# Minibinder variants against an Enterobacterales toxin

Target, a toxin from Enterobacterales: MYKLSELADEDIYNIASYTIRHFGVTQAKLYHENLAKVFELLAKNPELGAECNWICSDIRRFQYKKHGIYYITLSNDILISRVLHQSIDIDVQDFPEHE

Starting binder, 81 residues: NPDKKTANQIKEVLSGLPSPPSVQIAVVLIRVFFKRTRNFDLLREMIDVYASEQKFSKEELKEFVKSVFKGFPKDLERFLQ

Predicted complex (target, then binder):
């Protein structure tokens, strides 16, 4: 099971908006369906992402197409912290702290 | 009406073939759209489209609506009126 941070909600919506505008609704449906499957995979296999402790403590990163999925492991699930395009400078991005 | 155009595009993502997105993704798209537009009429349309595609029971619809309004209890109360 996975949870989404407020910032990840915004990231996912922005990806939908971008994909619809540039590739159409059909591609947006496909991308988001596959994205949800990746989130489920990471929830079941949290070690698939590489440790990124230099960004924030306990954060991991998994590459999916042009985006990095950033998440932290919780006791029984994961928190998807951000979904950021691979070209974005992660050093200037905000990452939610788990509470 | 740019909000209506956006809502229609999101409704197409939420419905139809090959399959609608997962409940969690649908909640995200609808919630962020509402946060940005504050449009209850378009919000009802988006919820209705997804709920119809998923063939939600009354209980499933109630839980879905609660998820959409997570963090917005006043807006949930207004929506349910």
């Amino acid at each position: 099971m996975y949870k989404l941070s407020e910032l990840a909600d915004e990231d996912i919506y922005n990806i939908a908006s971008y994909t619809i505008r540039h590739f159409g609704v059909t591609q947006a449906k496909l991308y988001h369906e596959n994205l949800a499957k990746v989130f489920e995979l990471l929830a079941k296999n949290p070690e698939l992402g590489a440790e990124c402790n230099w960004i924030c403590s306990d954060i991991r990163r998994f590459q999916y197409k042009k985006h990095g999925i950033y998440y932290i492991t919780l006791s029984n699930d994961i928190l998807i912290s951000r979904v950021l395009h691979q070209s974005i400078d992660i050093d200037v991005q905000d990452f939610p702290e788990h509470e | 009406n740019p909000d209506k155009k956006t809502a229609n595009q999101i409704k197409e993502v939420l419905s139809g073939l090959p399959s609608p997105p997962s409940v969690q993704i649908a909640v995200v798209l609808i919630r962020v759209f509402f946060k940005r537009t504050r449009n209850f009429d378009l919000l009802r349309e988006m919820i209705d489209v997804y709920a119809s595609e998923q063939k939600f029971s009354k209980e499933e619809l109630k839980e879905f609506v609660k998820s959409v309004f997570k963090g917005f209890p006043k807006d949930l109360e207004r929506f349910l009126q």

The site is mostly helical, spanning target E6 to I20 and V25 to E40, with target Y2 and L4 on a strand alongside. The binder covers it with helix 1, helix 2 and the loop between them. All structures and binding effects here are computed predictions, plausible but unmeasured. Target residues are labelled as such, and all others are the binder's. Each design modifies the incumbent, the best binder so far.

1. Q9V and V13E alter helix 1, where Q9 rests on target I20 and V13 on target I20 and K29. The binder bearing both is predicted to stick far worse than the starting design. No reliable pose emerges. Burying a charge at position 13 may be costly, but its effect cannot be separated from that of Q9V.

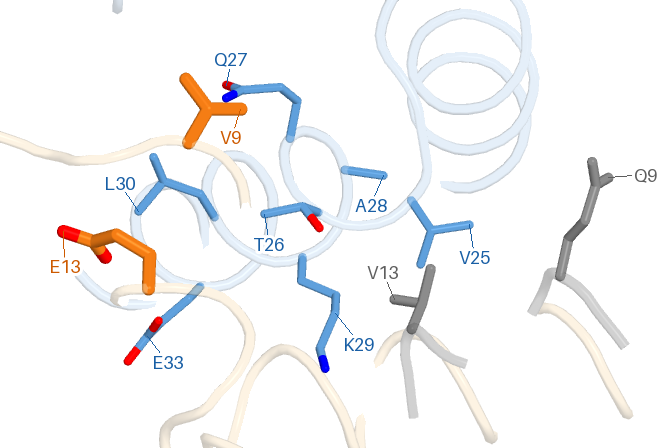
V13E and Q9V laid onto the incumbent's pose near target V25, A28 and K29, with old side chains gray, new ones orange and target residues blue. Each close-up shows one of several predicted models, with close polar atoms joined by dashes; the description keeps to bonds found in a majority of the models.

2. E12D shortens a helix 1 side chain touching target V25, and L29F enlarges a helix 2 side chain touching target Y13. Swap them in and the modelled binder ends up much weaker. D12 has no stable contact, while F29 lies among target A16, I20, V25, A28, K29 and H32 in a shifted pose. The ring may find room only by displacing the binder, which loses its Q9, I10 and S15 contacts with target I20, Y13 and K29.

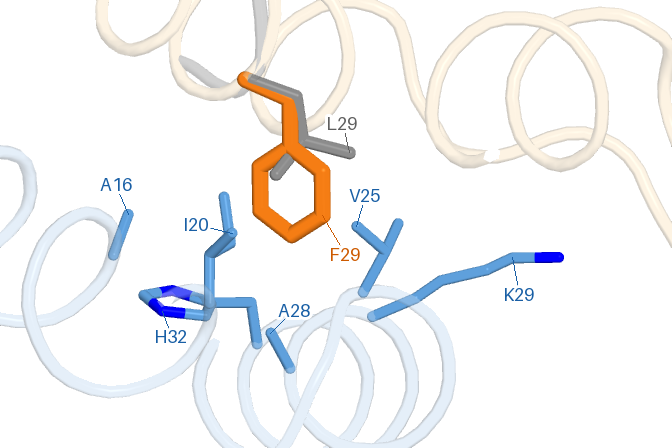
L29F near target A16, I20 and H32, with the old binder laid onto the new pose.

3. E12D comes with V28L, replacing the glutamate on target V25 and a helix 2 valine on target D9 and I12. When they enter the incumbent, predicted binding declines. D12 again lacks a partner, and L28 reaches target I12, A16 and H32 in a different pose, suggesting that leucine does not fit where valine sat.

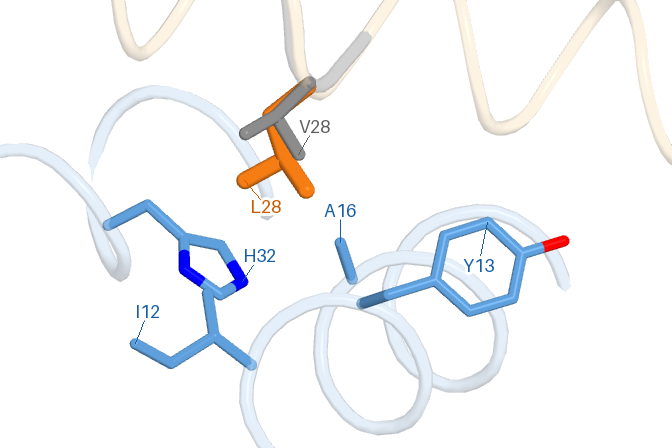
V28L near target I12, A16 and H32, with the old binder laid onto the new pose.

4. L29W and R36L replace two helix 2 residues touching target Y13; R36 also forms a salt bridge with target E10 and a hydrogen bond with target N14. The computed verdict is a severely impaired binder. It cannot be placed with confidence. Leucine can make neither polar bond, and tryptophan may be too bulky, so either could be responsible.

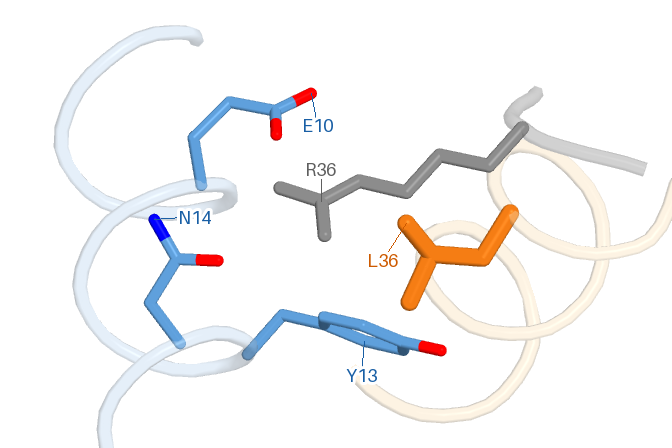
R36L laid onto the incumbent's pose beside target E10, Y13 and N14.

5. F33L removes a helix 2 ring lying against target Y13, and R36M removes the arginine engaging target E10, Y13 and N14. The predicted effect on binding is strongly unfavorable. The pose changes, and neither new residue keeps hold of the target. Losing the arginine's polar bonds is a plausible cause shared with design 4.

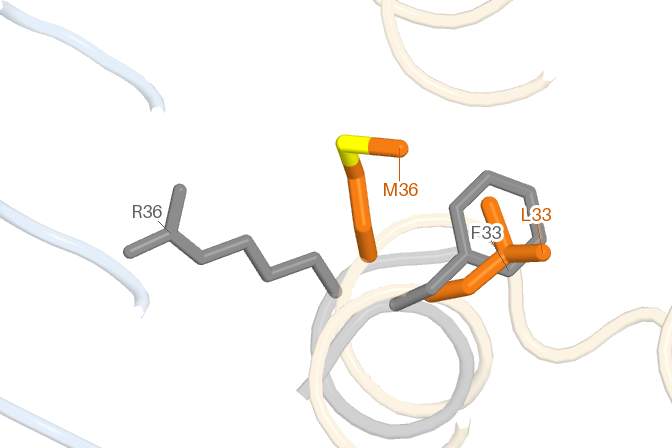
R36M and F33L, with the old binder laid onto the new pose and no target residue near enough to draw.

6. V28A trims the valine on target D9 and I12, while L76T changes a helix 5 residue with no lasting target contact. The binder bearing them is expected to stick far better than the incumbent, and both carry forward. A28 touches only target D9. V13 gains target A28 and L17 settles against target K29 and E33, although L17, S19 and Q24 lose hydrogen bonds. A smaller side chain probably lets helix 2 seat more comfortably, though L76T may contribute.

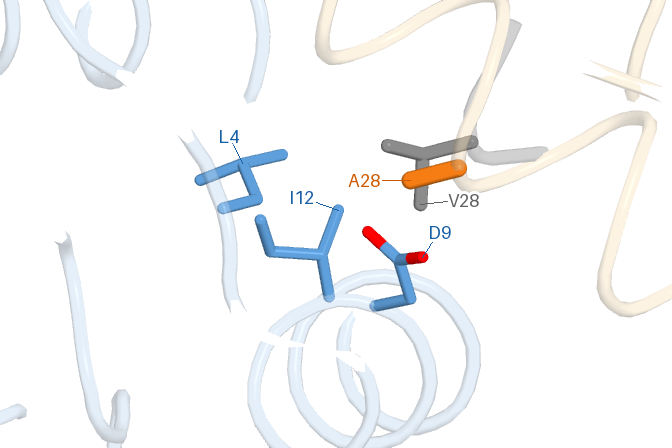
V28A beside target L4, D9 and I12.

7. I25F and A28L enlarge two helix 2 residues: I25 now sits against target H32, L35, A36 and F39, and A28 against target D9. Swap them in and the binder ends up far weaker in the prediction. There is no dependable pose to inspect, but added bulk at two close contacts could hold the helix off the target.

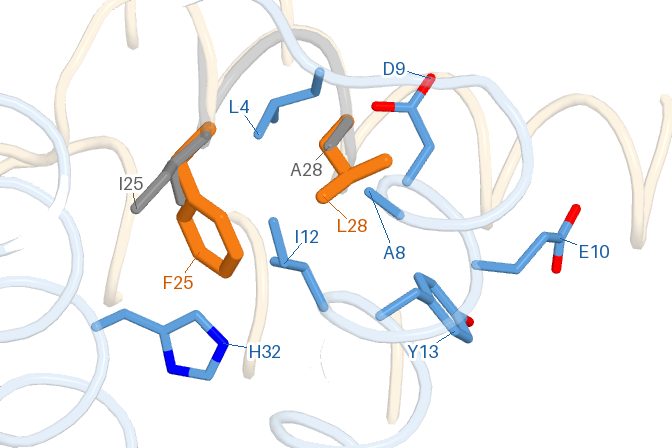
I25F and A28L laid onto the incumbent's pose near target L4, D9, I12 and H32.

8. A28V restores valine opposite target D9, and V32I lengthens a helix 2 residue touching target D9, E10 and Y13. With these introduced, modelled binding declines sharply. V28 regains target I12, I32 keeps the same partners, and the packing that V13 and L17 gained in design 6 disappears as two hydrogen bonds return. This reversal points to size at position 28, without clearing V32I.

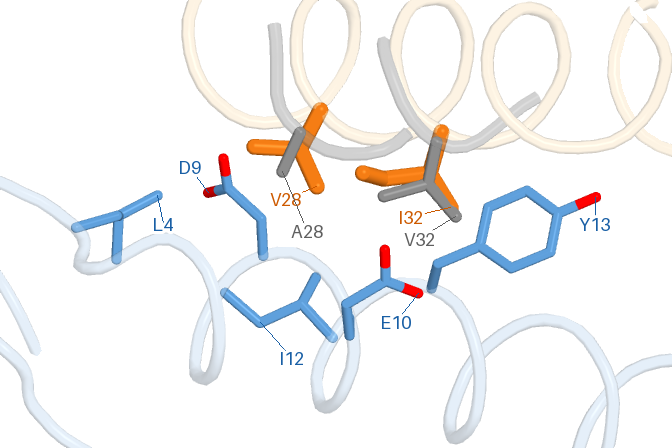
V32I and A28V beside target D9, E10, I12 and Y13.

9. S15D changes a loop residue whose backbone hydrogen-bonds to target K29, and A28K replaces the alanine on target D9. The predicted verdict is a badly impaired binder. No convincing pose is found. Both new charges look complementary to their neighbors, but lysine may simply lack room at position 28.

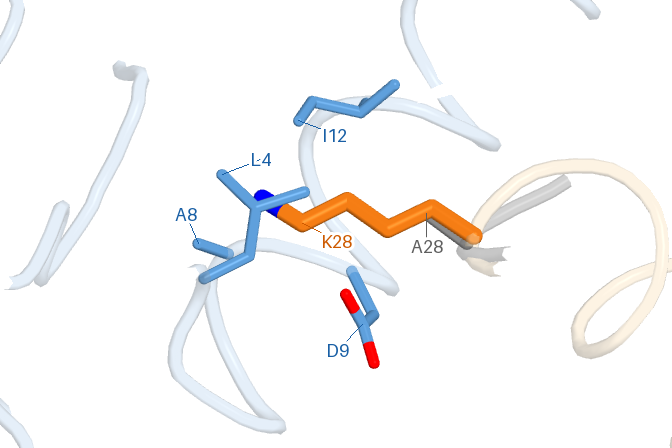
A28K laid onto the incumbent's pose near target L4, A8, D9 and I12.

10. V13W replaces the valine on target I20 and A28, and L17H the loop leucine on target K29 and E33. The computed call on binding is unfavorable. W13 spreads across target A16, I20, A28, K29 and H32, while H17 makes only a backbone hydrogen bond to target K29. S15, P18 and P21 lose contacts, so disturbance of the loop may outweigh the tryptophan's wider reach.

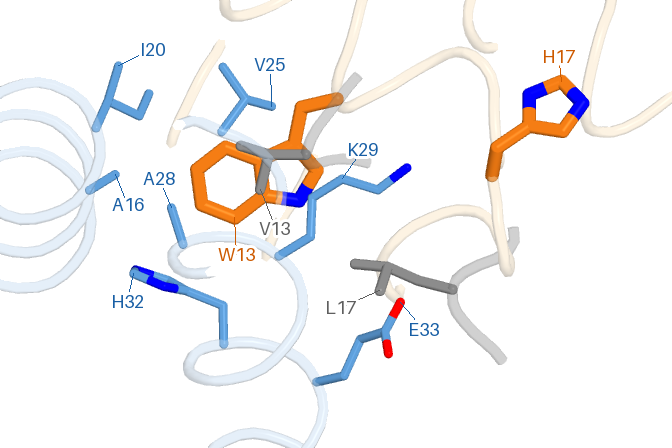
V13W and L17H among target I20, A28, K29, H32 and E33.

11. S15K and P21E alter the loop, where S15 and P21 make backbone hydrogen bonds to target K29 and Y2 respectively, and P21 also touches target E40. This binder is predicted to stick about as well as the incumbent, which stays. K15 only grazes target K29, while E21 keeps proline's contacts and adds target A36. These positions seem tolerant, unless opposing effects cancel.

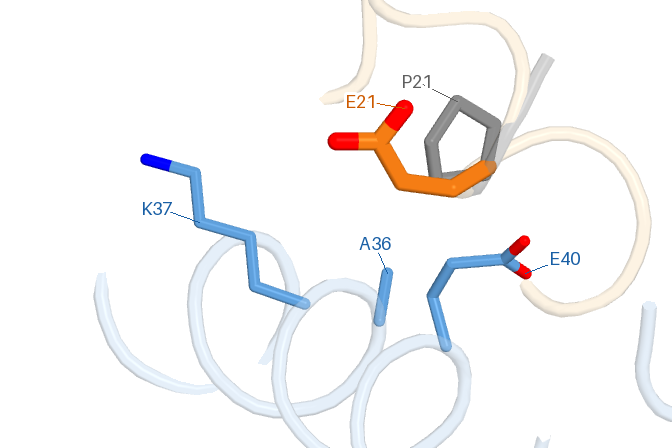
P21E beside target A36, K37 and E40.

12. L17K puts a charge where leucine meets target K29 and E33, and A28L enlarges the alanine on target D9. Swap in the pair and the expected result is a weaker binder. In an altered pose, K17 has no stable partner and L28 meets target I12, Y13, A16 and H32. As in design 3, leucine appears to need a different seating of the helix.

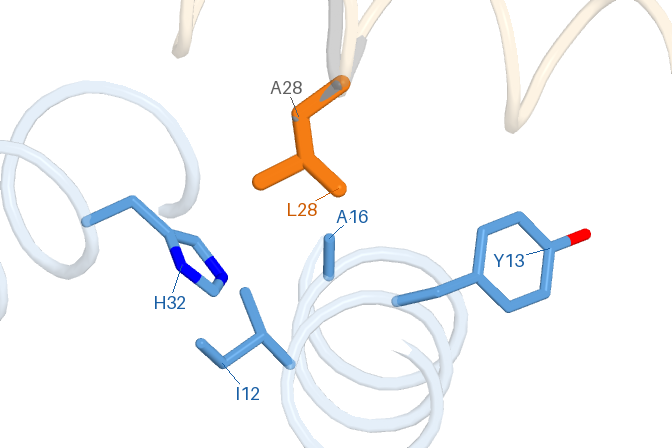
A28L near target I12, Y13, A16 and H32, with the old binder laid onto the new pose.

13. V13A shrinks the valine on target I20 and A28, while A28I puts a branched side chain opposite target D9. Once both are introduced, predicted binding falls steeply. The binder sits differently, with A13 making only a backbone hydrogen bond to target K29 and I28 touching target I12. Lost packing on helix 1 and crowding on helix 2 could both contribute.

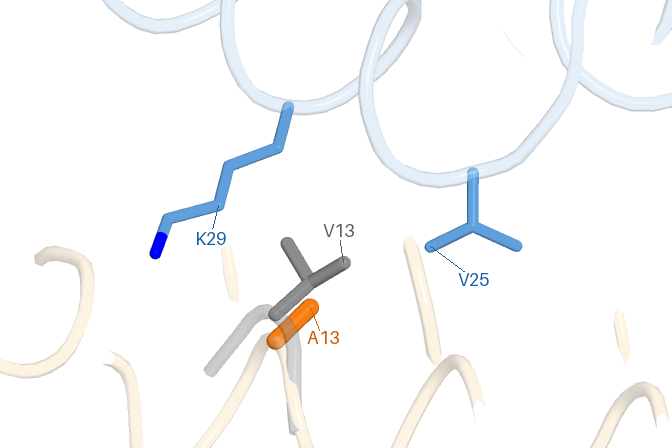
V13A near target V25 and K29, with the old binder laid onto the new pose.

14. L29F replaces the leucine now touching target I12 and Y13, and R44K changes a helix 3 residue outside the interface. The modelled verdict is an impaired binder. F29 keeps both partners and adds target A16 and H32, but L17 loses target K29 and P21 loses target E40. As in design 2, the ring seems to gain contacts at the expense of others.

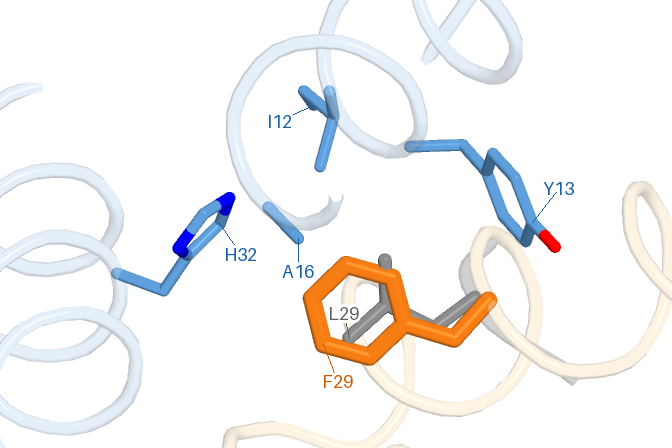
L29F beside target I12, Y13, A16 and H32.

15. S22A changes a helix 2 serine that just brushes target A36, and L43T a helix 3 leucine with no regular target contact. The predicted effect on binding is favorable, and both join the incumbent. A22 lightly touches target Y2 and A36, and L17 loses target K29, so the contacts do not explain the gain. Alanine may stabilize the helix, but neither substitution is tested alone.

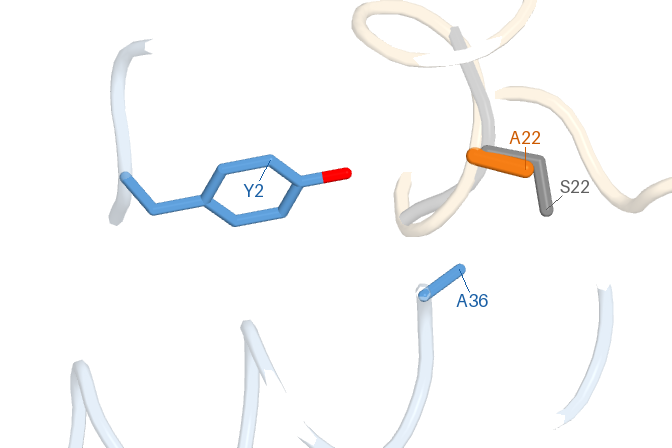
S22A beside target Y2 and A36.

16. Q24R and L29V alter helix 2, where Q24 lies on target Y2 and L4, and L29 on target I12 and Y13. The binder bearing them is computed to stick about as well as the incumbent, and neither is kept. R24 retains both partners, adding a hydrogen bond to the target L4 backbone and a salt bridge with target D9. K35 gains a bridge to target E6, while V29 loses target I12. The polar gains may offset the reduced packing.

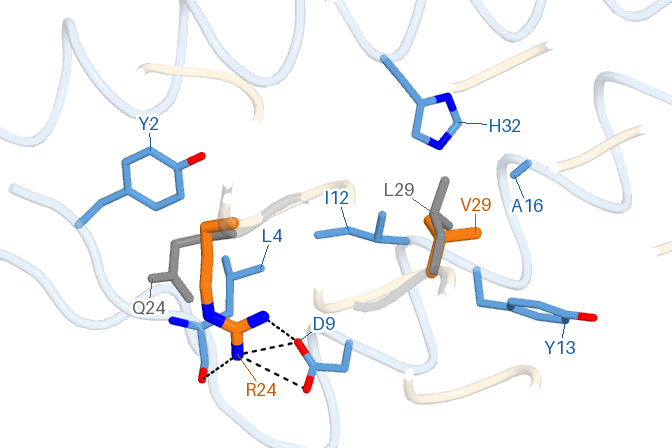
Q24R and L29V near target Y2, L4, D9, I12 and Y13.

The best overall is design 15, which carries S22A, V28A, L43T and L76T. It has a confidently modelled interface and is predicted to bind far better than the start.

Final sequence: NPDKKTANQIKEVLSGLPSPPAVQIAVALIRVFFKRTRNFDLTREMIDVYASEQKFSKEELKEFVKSVFKGFPKDTERFLQ

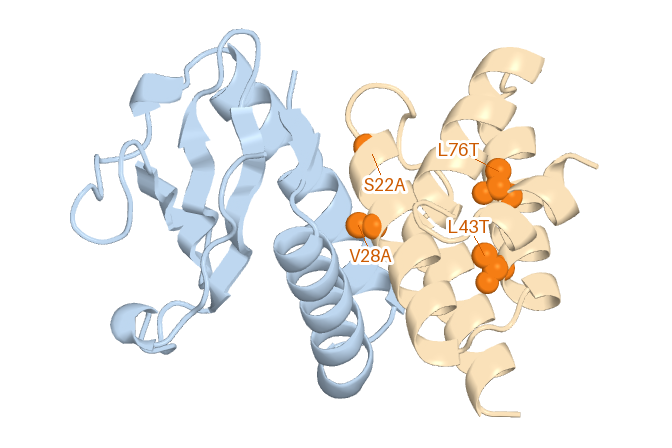
The whole final complex, with the target pale blue, the binder pale orange and side chains that differ from the start as orange spheres.

The predictions favor a closely seated helix 2 with alanine at position 28, facing target D9. Every design that enlarges this residue fares worse, though always alongside another substitution. Around it, they favor aliphatic side chains: I25 against target H32, L35, A36 and F39, L29 against target I12 and Y13, and V32 against target D9, E10 and Y13. Basic R31, K35 and R36 complement acidic target E6, D9 and E10, with R36 also bonding to target N14.

Outside that helix, the favored binder keeps moderate hydrophobic residues at 13 and 17, against target I20 and E33 respectively, and loop backbone hydrogen bonds to target K29 and Y2. Positions 15, 21 and 24 appear able to accept some charged side chains. The predictions argue against bulk at 28, aromatic rings at 13, 25 or 29, shortening E12, and replacing R36 with a nonpolar residue. On this surface, they favor a close fit over extra contacts from larger side chains.